# Shaping a Helical Minibinder Against Cytidine Deaminase

The surface covered here is a mixed one: a stretch of helix offering both charged and greasy side chains, a strand edge beside it, and polar loops at the far side. It belongs to cytidine deaminase from Saccharomycetaceae, an enzyme that converts cytidine to uridine. The binder is a minibinder of 94 residues. All structures and binding outcomes described here were computed; none was measured in a laboratory.

Target sequence: MEDSELELLRQGCLAAKDVSYSPYSRYRVGCCILVRDGERVIKVTGANVENASYGGTICAERVAITKAMTTVETRDPSQWVALGIMGDSLQDCISPCGICRQVIREFVNPKTGQVPIVMFNGDGSNYKKVSLEEILPMSFGPESLAL

Starting binder sequence: GSIVYEVLYALKEQVLNNFSDEHIDQAASKFMDMIRIEQEYNELNDEPELTENLVKSMMLSAIRQAARENGLEVDDEVDYVLDDYVEELYEEFQ

Computed backbone of the complex, before any changes:
């Protein structure tokens, strides 16, 4: 992953976090997917949208993914370059929850490492980079349904 | 540019007195790279200019990255002290 791509990812996550709707937890999360579109890279951002009924809460990753999949320029997952996620803790780099790891799995091949998952701390001054296989090993995926 | 260094040295006097001149140079360099990359992206993609809040976040991130690389601590008050300078810093990159 290029240094400029990491920076775009950091800035995408920072910007996404600012538009979080999190009145219940007061914990903002931003997500950014970098998608190649010809000669340029596009930032697809999402922030968590909480709901008083917790089952209605949508995590930042799912917001970003649904935006990417419903936008013509970004809906081809083979063109996804990286996925970044950022919470509010300066101390810790945020990890996707188990549900979001499975949602990512629908679109990302866990074994290729082509789409690294970058987990930033709250201002992006620190990060950890992982593959989906590292955080969701031996996972169920679309190929399991190919009969 | 010179406003970036003016802000960083103001912070050094107030809350970053453990930073050396070299650490200030590193933070400035990181911040300018962040600005350059985002401005190039915005121009290429016809996106709006940087926001004041994003510029603040970039400066804080640059400071903390430089501190981490050099084993330095950053006083949590840096956030509040930086607020006094953010508008002037932001205007430089309009």

On the target, the helices contribute S4, E7, L8, R10, Q11, L14 and D18. The strands contribute R40, V41, I42 and K43, and the loops L90, N121, D123, G124, S125 and N126. The binder meets this surface mainly with its helices 2 and 3. In the starting model, binder I37 and Y41 covered target L8, binder E38 paired with target K43, and binder R64 paired with target D123. This starting design was the first current lead.

## The charged rim: binder positions 38, 68 and 65

The first mutant carried the replacement E38K on binder helix 2. It was a predicted loss, so the starting design remained the current lead. Binder E38 had rested against target Q11 and formed a salt bridge with target K43. K38 still touched Q11 but set a second positive charge close to K43, and that repulsion probably contributed to the loss. Binder Y41 also lost its packing on target I42, and S61 its hydrogen bond to the backbone of target D123.

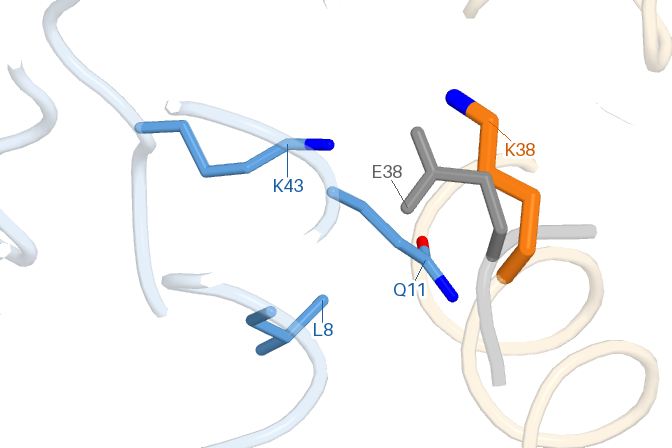
Binder E38K beside target L8, Q11 and K43, with the old side chain in gray, the new one in orange and the target's residues in blue. The close-ups each come from a single predicted structure, whose polar contacts are dashed; some don't hold up in repeat predictions, and the text doesn't count them.

R68Q came next, on binder helix 3. This mutant was predicted to bind less well than the current lead, and R68 was kept. Both the arginine and the glutamine packed on target N126, so the listed contacts do not explain the difference. The loss of a positive charge is one possible reason.

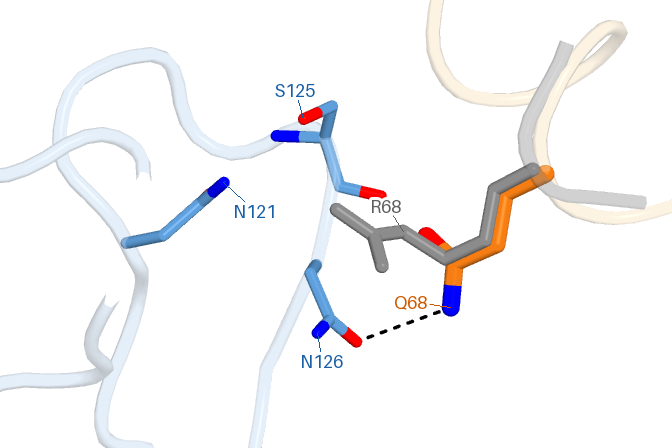
Binder R68Q near target N121, S125 and N126.

In the next mutant, Q65R altered binder helix 3. It gave a predicted gain and became the current lead. Q65 had only packed on target S125. R65 kept that contact, added packing on target R10 and formed a salt bridge with target E7, although it also placed like charge close to R10. The attraction to E7 plausibly outweighed that repulsion. Nearby, binder M34 shifted its packing from target E7 to target Q11.

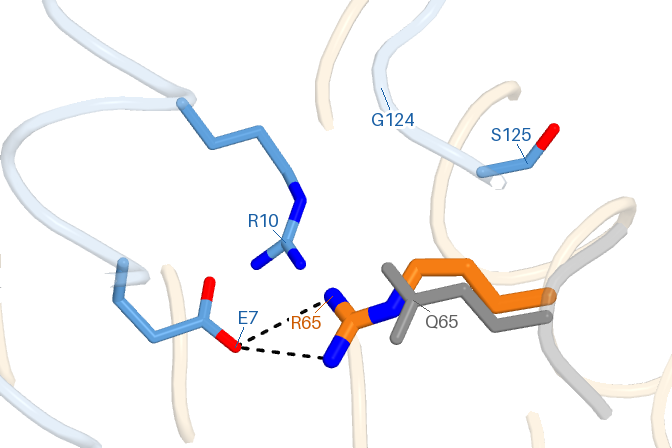
Binder Q65R near target E7, R10, G124 and S125.

## Helix 2 and helix 3 changed together

Four replacements were then combined: E38D, L44D, L54S and M58L. The result was a large predicted loss, and the current lead stood. D38 barely reached target Q11 and K43, where E38 had bonded to both; aspartate carries the same charge on a shorter side chain. S54 gave up the packing of L54 on target L14. L58 still packed on target Q11, as M58 had, and position 44 stayed at the margin near target R40. The separate contributions cannot be told apart.

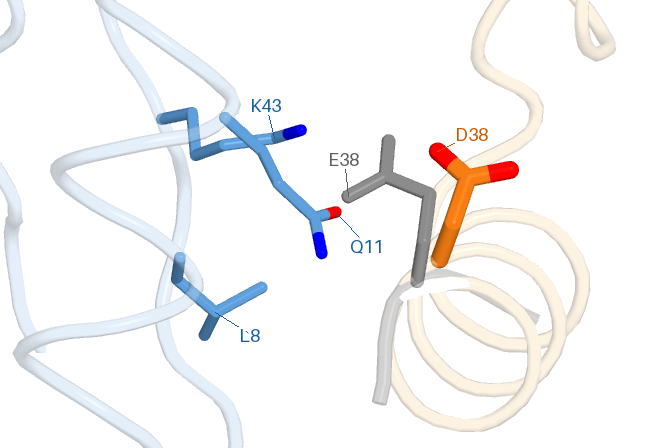
Binder E38D near target L8, Q11 and K43.

Another combined mutant brought E38F, Y41F, L44F and R64G. It was predicted to weaken binding, and none of its changes was carried forward. F38 kept its packing on target Q11 but lost the salt bridge with target K43. F41 lost the hydrogen bond from Y41 to the K43 backbone, as expected when tyrosine's hydroxyl is removed. G64 lost the salt bridge with target D123, while F44 remained marginal near target R40. The mutant does not show which replacement was responsible.

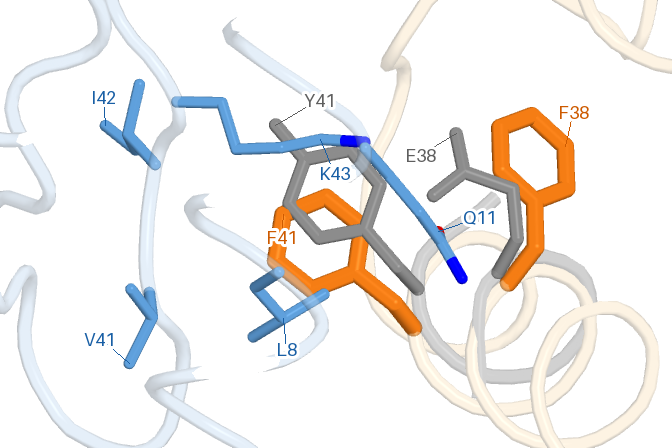
Binder Y41F and E38F near target L8, Q11, V41, I42 and K43.

M34S, N53S, S57G and L60A were introduced as a set. Together they produced a predicted gain, and all four entered the current lead. S34 hydrogen-bonded to target E7 and packed on it, where M34 had packed on target Q11. S53 formed a hydrogen bond with target D18, which N53 had barely touched. G57 gave up the packing of S57 on target L14, and A60, like L60, sat at the edge of target D123. Binder R64 newly packed on target L90 and S125. Small polar side chains may suit the charged spots at E7 and D18, but the gain belongs to the set.

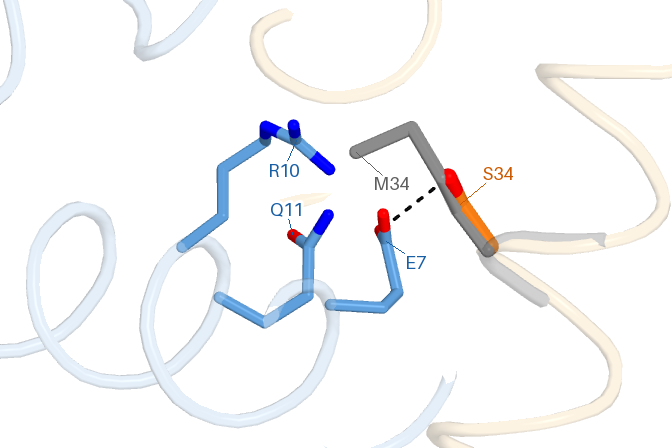
Binder M34S near target E7, R10 and Q11.

## Charge at binder positions 38 and 65

E38Q tested a neutral side chain of similar size on helix 2. This mutant was predicted to bind about as well as the current lead, which was retained with E38. Q38 packed on target Q11 as before and exchanged the salt bridge with target K43 for a hydrogen bond. That substitute contact may be why the loss of charge cost so little.

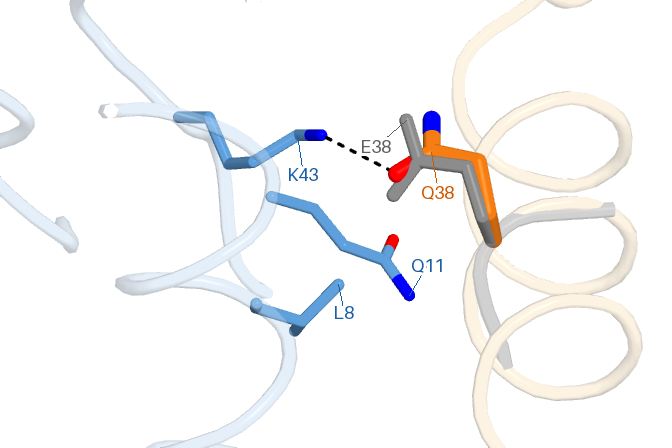
Binder E38Q near target L8, Q11 and K43.

R65E reversed the charge at position 65 on helix 3. A predicted loss followed, and R65 stayed in the current lead. E65 kept only the packing on target S125, losing the contact with target R10 and the salt bridge with target E7. A negative side chain cannot form that pairing with negatively charged E7, a likely part of the loss. Binder S61 gained a hydrogen bond to the S125 backbone, while R64 lost its packing there.

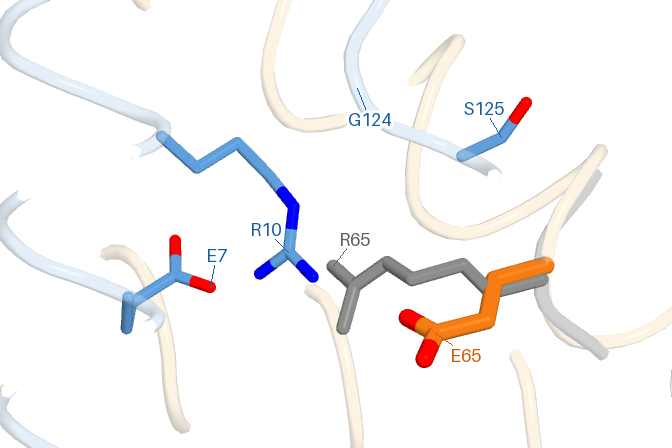
Binder R65E near target E7, R10, G124 and S125.

## The greasy contact at target L14

L54F placed an aromatic ring on binder helix 3. The model returned a large predicted loss, so L54 was retained. L54 had packed on target L14; F54 packed on target Q11 and A15 instead. Binder R64 also lost its packing on target L90. The bulkier ring probably fitted this spot less well than leucine.

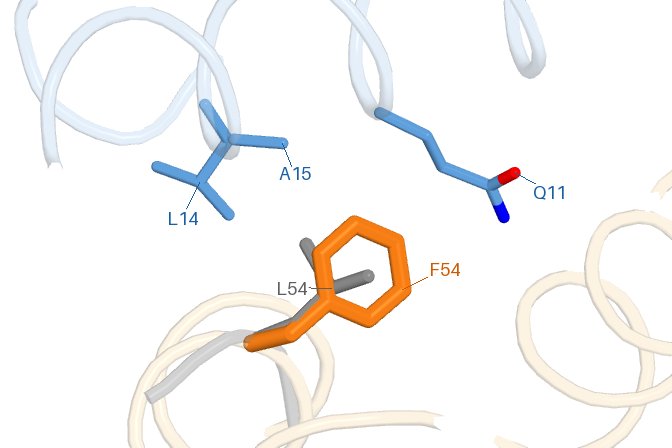
Binder L54F near target Q11, L14 and A15.

L54Y made the same position aromatic but added a hydroxyl. This mutant too was predicted to weaken binding, though by less than L54F, and the current lead did not change. Its contacts matched those of F54: packing on target Q11 and A15, none on L14, and no R64 packing on L90. Size again offers a plausible reason for the loss, but the contacts do not explain why tyrosine fared better than phenylalanine.

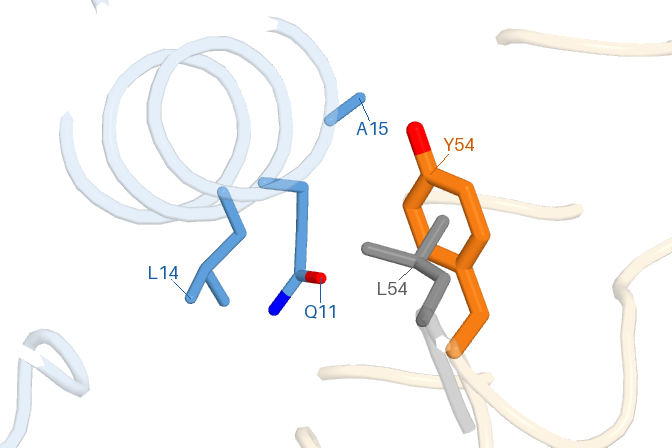
Binder L54Y near target Q11, L14 and A15.

## The outer contacts on helices 3 and 4

R68K exchanged one positive side chain for another on helix 3. Predicted binding was essentially unchanged, and R68 remained. In the current lead, R68 hydrogen-bonded to the backbone of target S125 and packed on target N126; K68 hydrogen-bonded to N126 instead. Keeping the positive charge may explain the tolerance. Elsewhere, binder R65 lost its salt bridge with target E7, and L54 gained packing on target Q11.

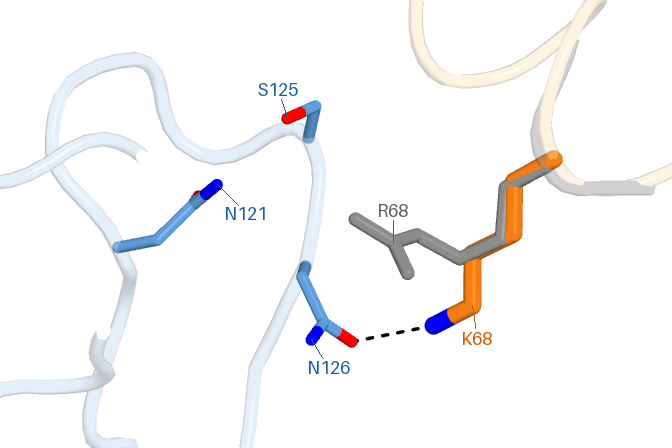
Binder R68K near target N121, S125 and N126.

D76N removed a negative charge from binder helix 4. The mutant was predicted to perform about the same as the current lead, so D76 was kept. Both side chains only grazed target L90. With so little contact to begin with, a small effect is unsurprising.

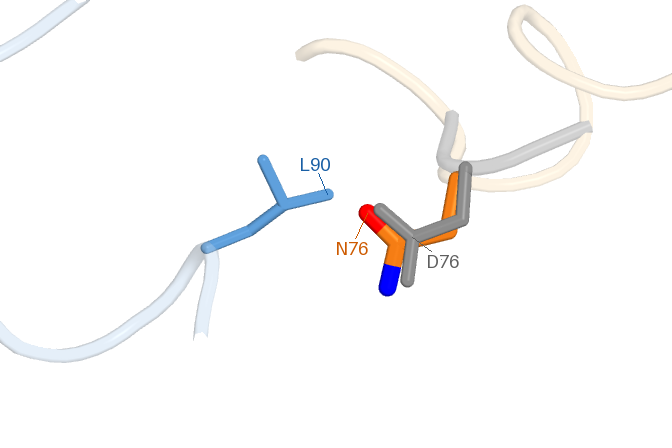
Binder D76N near target L90.

A broader mutant combined E38L, R64Q, R65Q and R68Q. It suffered a large predicted loss and was set aside. L38 barely touched target Q11 and K43. Q64 kept packing on target S125 but lost target L90 and the salt bridge with target D123. Q65 lost its pairing with target E7, and Q68 only grazed target S125 and N126. Removing three positive charges beside acidic target residues probably hurt, although the share of each replacement is unknown.

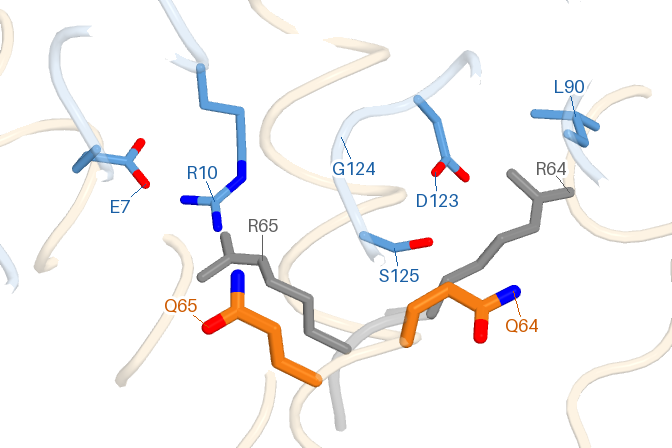
Binder R65Q and R64Q near target E7, R10, L90, D123, G124 and S125.

S53F put a large aromatic side chain on helix 3. Predicted binding held level, and the current lead kept S53. The serine's hydrogen bond with target D18 gave way to packing of F53 on the same residue, which may have compensated. Binder L54 gained packing on target Q11, while R65 lost its salt bridge with target E7.

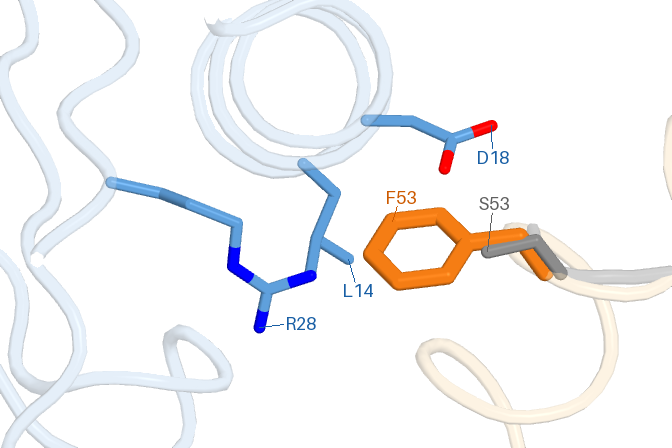
Binder S53F near target L14, D18 and R28.

## Both helices revisited

I37K, E38T, L44M and R64A were combined in one mutant. The outcome was a large predicted loss, leaving the current lead in place. K37 still packed on target S4 and E7 but no longer on L8, a nonpolar residue that a charged side chain suits poorly. T38 barely touched target Q11 and lost the salt bridge with target K43. A64 packed on target D123 without the salt bridge of R64, and M44 packed on target R40 just as L44 had. No single replacement can be blamed.

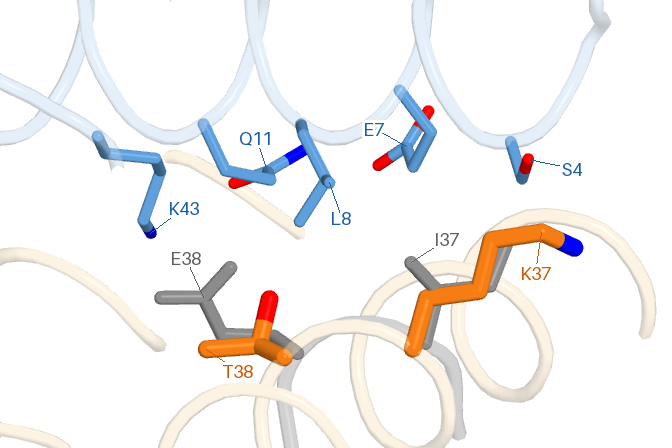
Binder I37K and E38T near target S4, E7, L8, Q11 and K43.

S34M, S53N, A60L and R65Q together restored four residues of the starting design. The mutant showed a predicted loss, and the current lead kept its own four. M34 packed on target E7 and made a hydrogen bond to target Q11 through its backbone, but the serine's hydrogen bond to E7 was gone. N53 packed on target D18 without a hydrogen bond, L60 remained marginal at target D123, and Q65 kept only the packing on target S125. Fewer polar contacts may underlie the loss, which cannot be divided among the four.

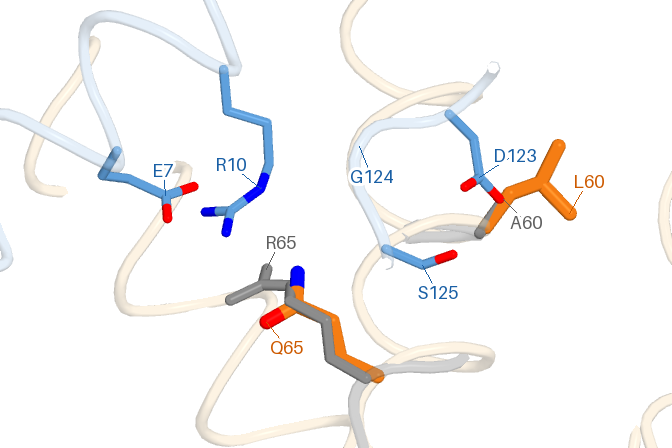
Binder R65Q and A60L near target E7, R10, D123, G124 and S125.

## Target Q11, K43 and the N126 corner

E38F was made alone on helix 2. It brought a predicted gain, and F38 entered the current lead. The salt bridge with target K43 disappeared, while packing on target Q11 remained and binder L54 gained packing there as well. Binder R65 lost its salt bridge with target E7. The contacts do not fully explain the gain; a larger, aromatic surface against Q11 is a possible reason.

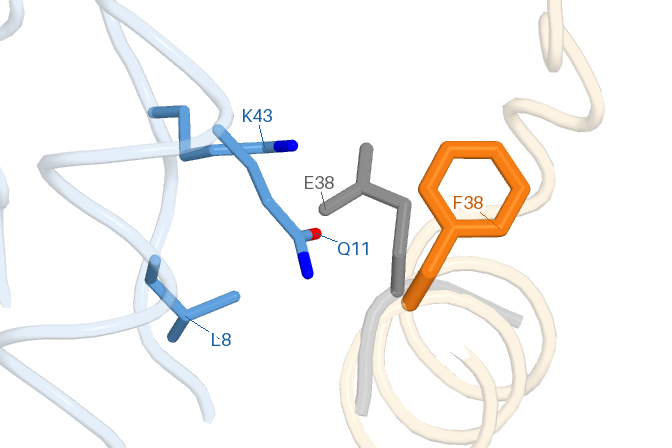
Binder E38F near target L8, Q11 and K43.

R68K was then made in this updated background. Predicted binding was again about the same, and R68 was retained. Here R68 packed on target N126, whereas K68 hydrogen-bonded to it. Both side chains are positively charged, which fits the small effect.

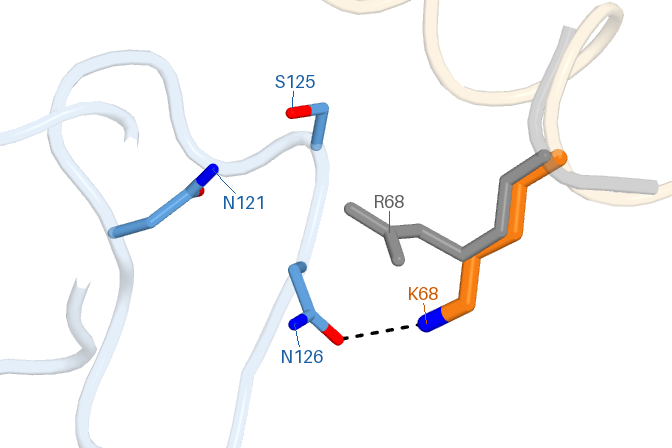
Binder R68K near target N121, S125 and N126.

The best design overall was therefore the E38F mutant, which also carried Q65R, M34S, N53S, S57G and L60A. It was predicted to bind far better than the starting design.

Final binder sequence: GSIVYEVLYALKEQVLNNFSDEHIDQAASKFMDSIRIFQEYNELNDEPELTESLVKGMMASAIRRAARENGLEVDDEVDYVLDDYVEELYEEFQ

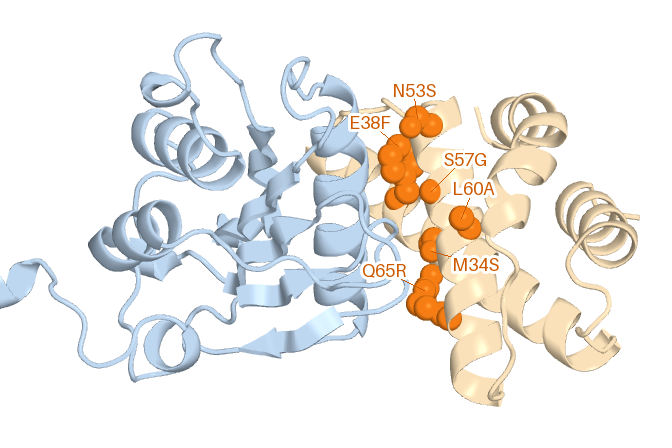
The whole final complex, with the target in pale blue, the binder in pale orange and the side chains that differ from the start shown as orange spheres.

## What this target wants from a binder

The predictions favor nonpolar side chains over the helical surface around target L8 and L14. Leucine at binder 54 was preferred to either aromatic residue. I37 and Y41 cover L8, and Y41 also bonds to the K43 backbone; both changed only in combined mutants that lost, so their individual importance is likely but unproven.

At binder 38, phenylalanine was the best choice when tested alone. Glutamate and glutamine were about equal, and lysine, which crowds K43 with like charge, is best avoided. The salt bridge with K43 therefore appears dispensable.

Along helix 3, positive charge is favored. Arginine at 65 outperformed glutamine and glutamate, even though its pairing with target E7 came and went between models. At 68, arginine and lysine were interchangeable, while glutamine was worse. Arginine at 64 pairs with target D123, and every mutant lacking it lost, but always alongside other changes.

Small residues at binder 34, 53, 57 and 60 were favored as a group, with serines at 34 and 53 bonding to target E7 and D18. Position 53 also tolerated phenylalanine, so its hydrogen bond is not strictly required. D76, at the margin, mattered little. For a new design, the predictions favor keeping leucine at 54, an aromatic at 38 and positive charge at 65 and 68, and testing the grouped changes one by one.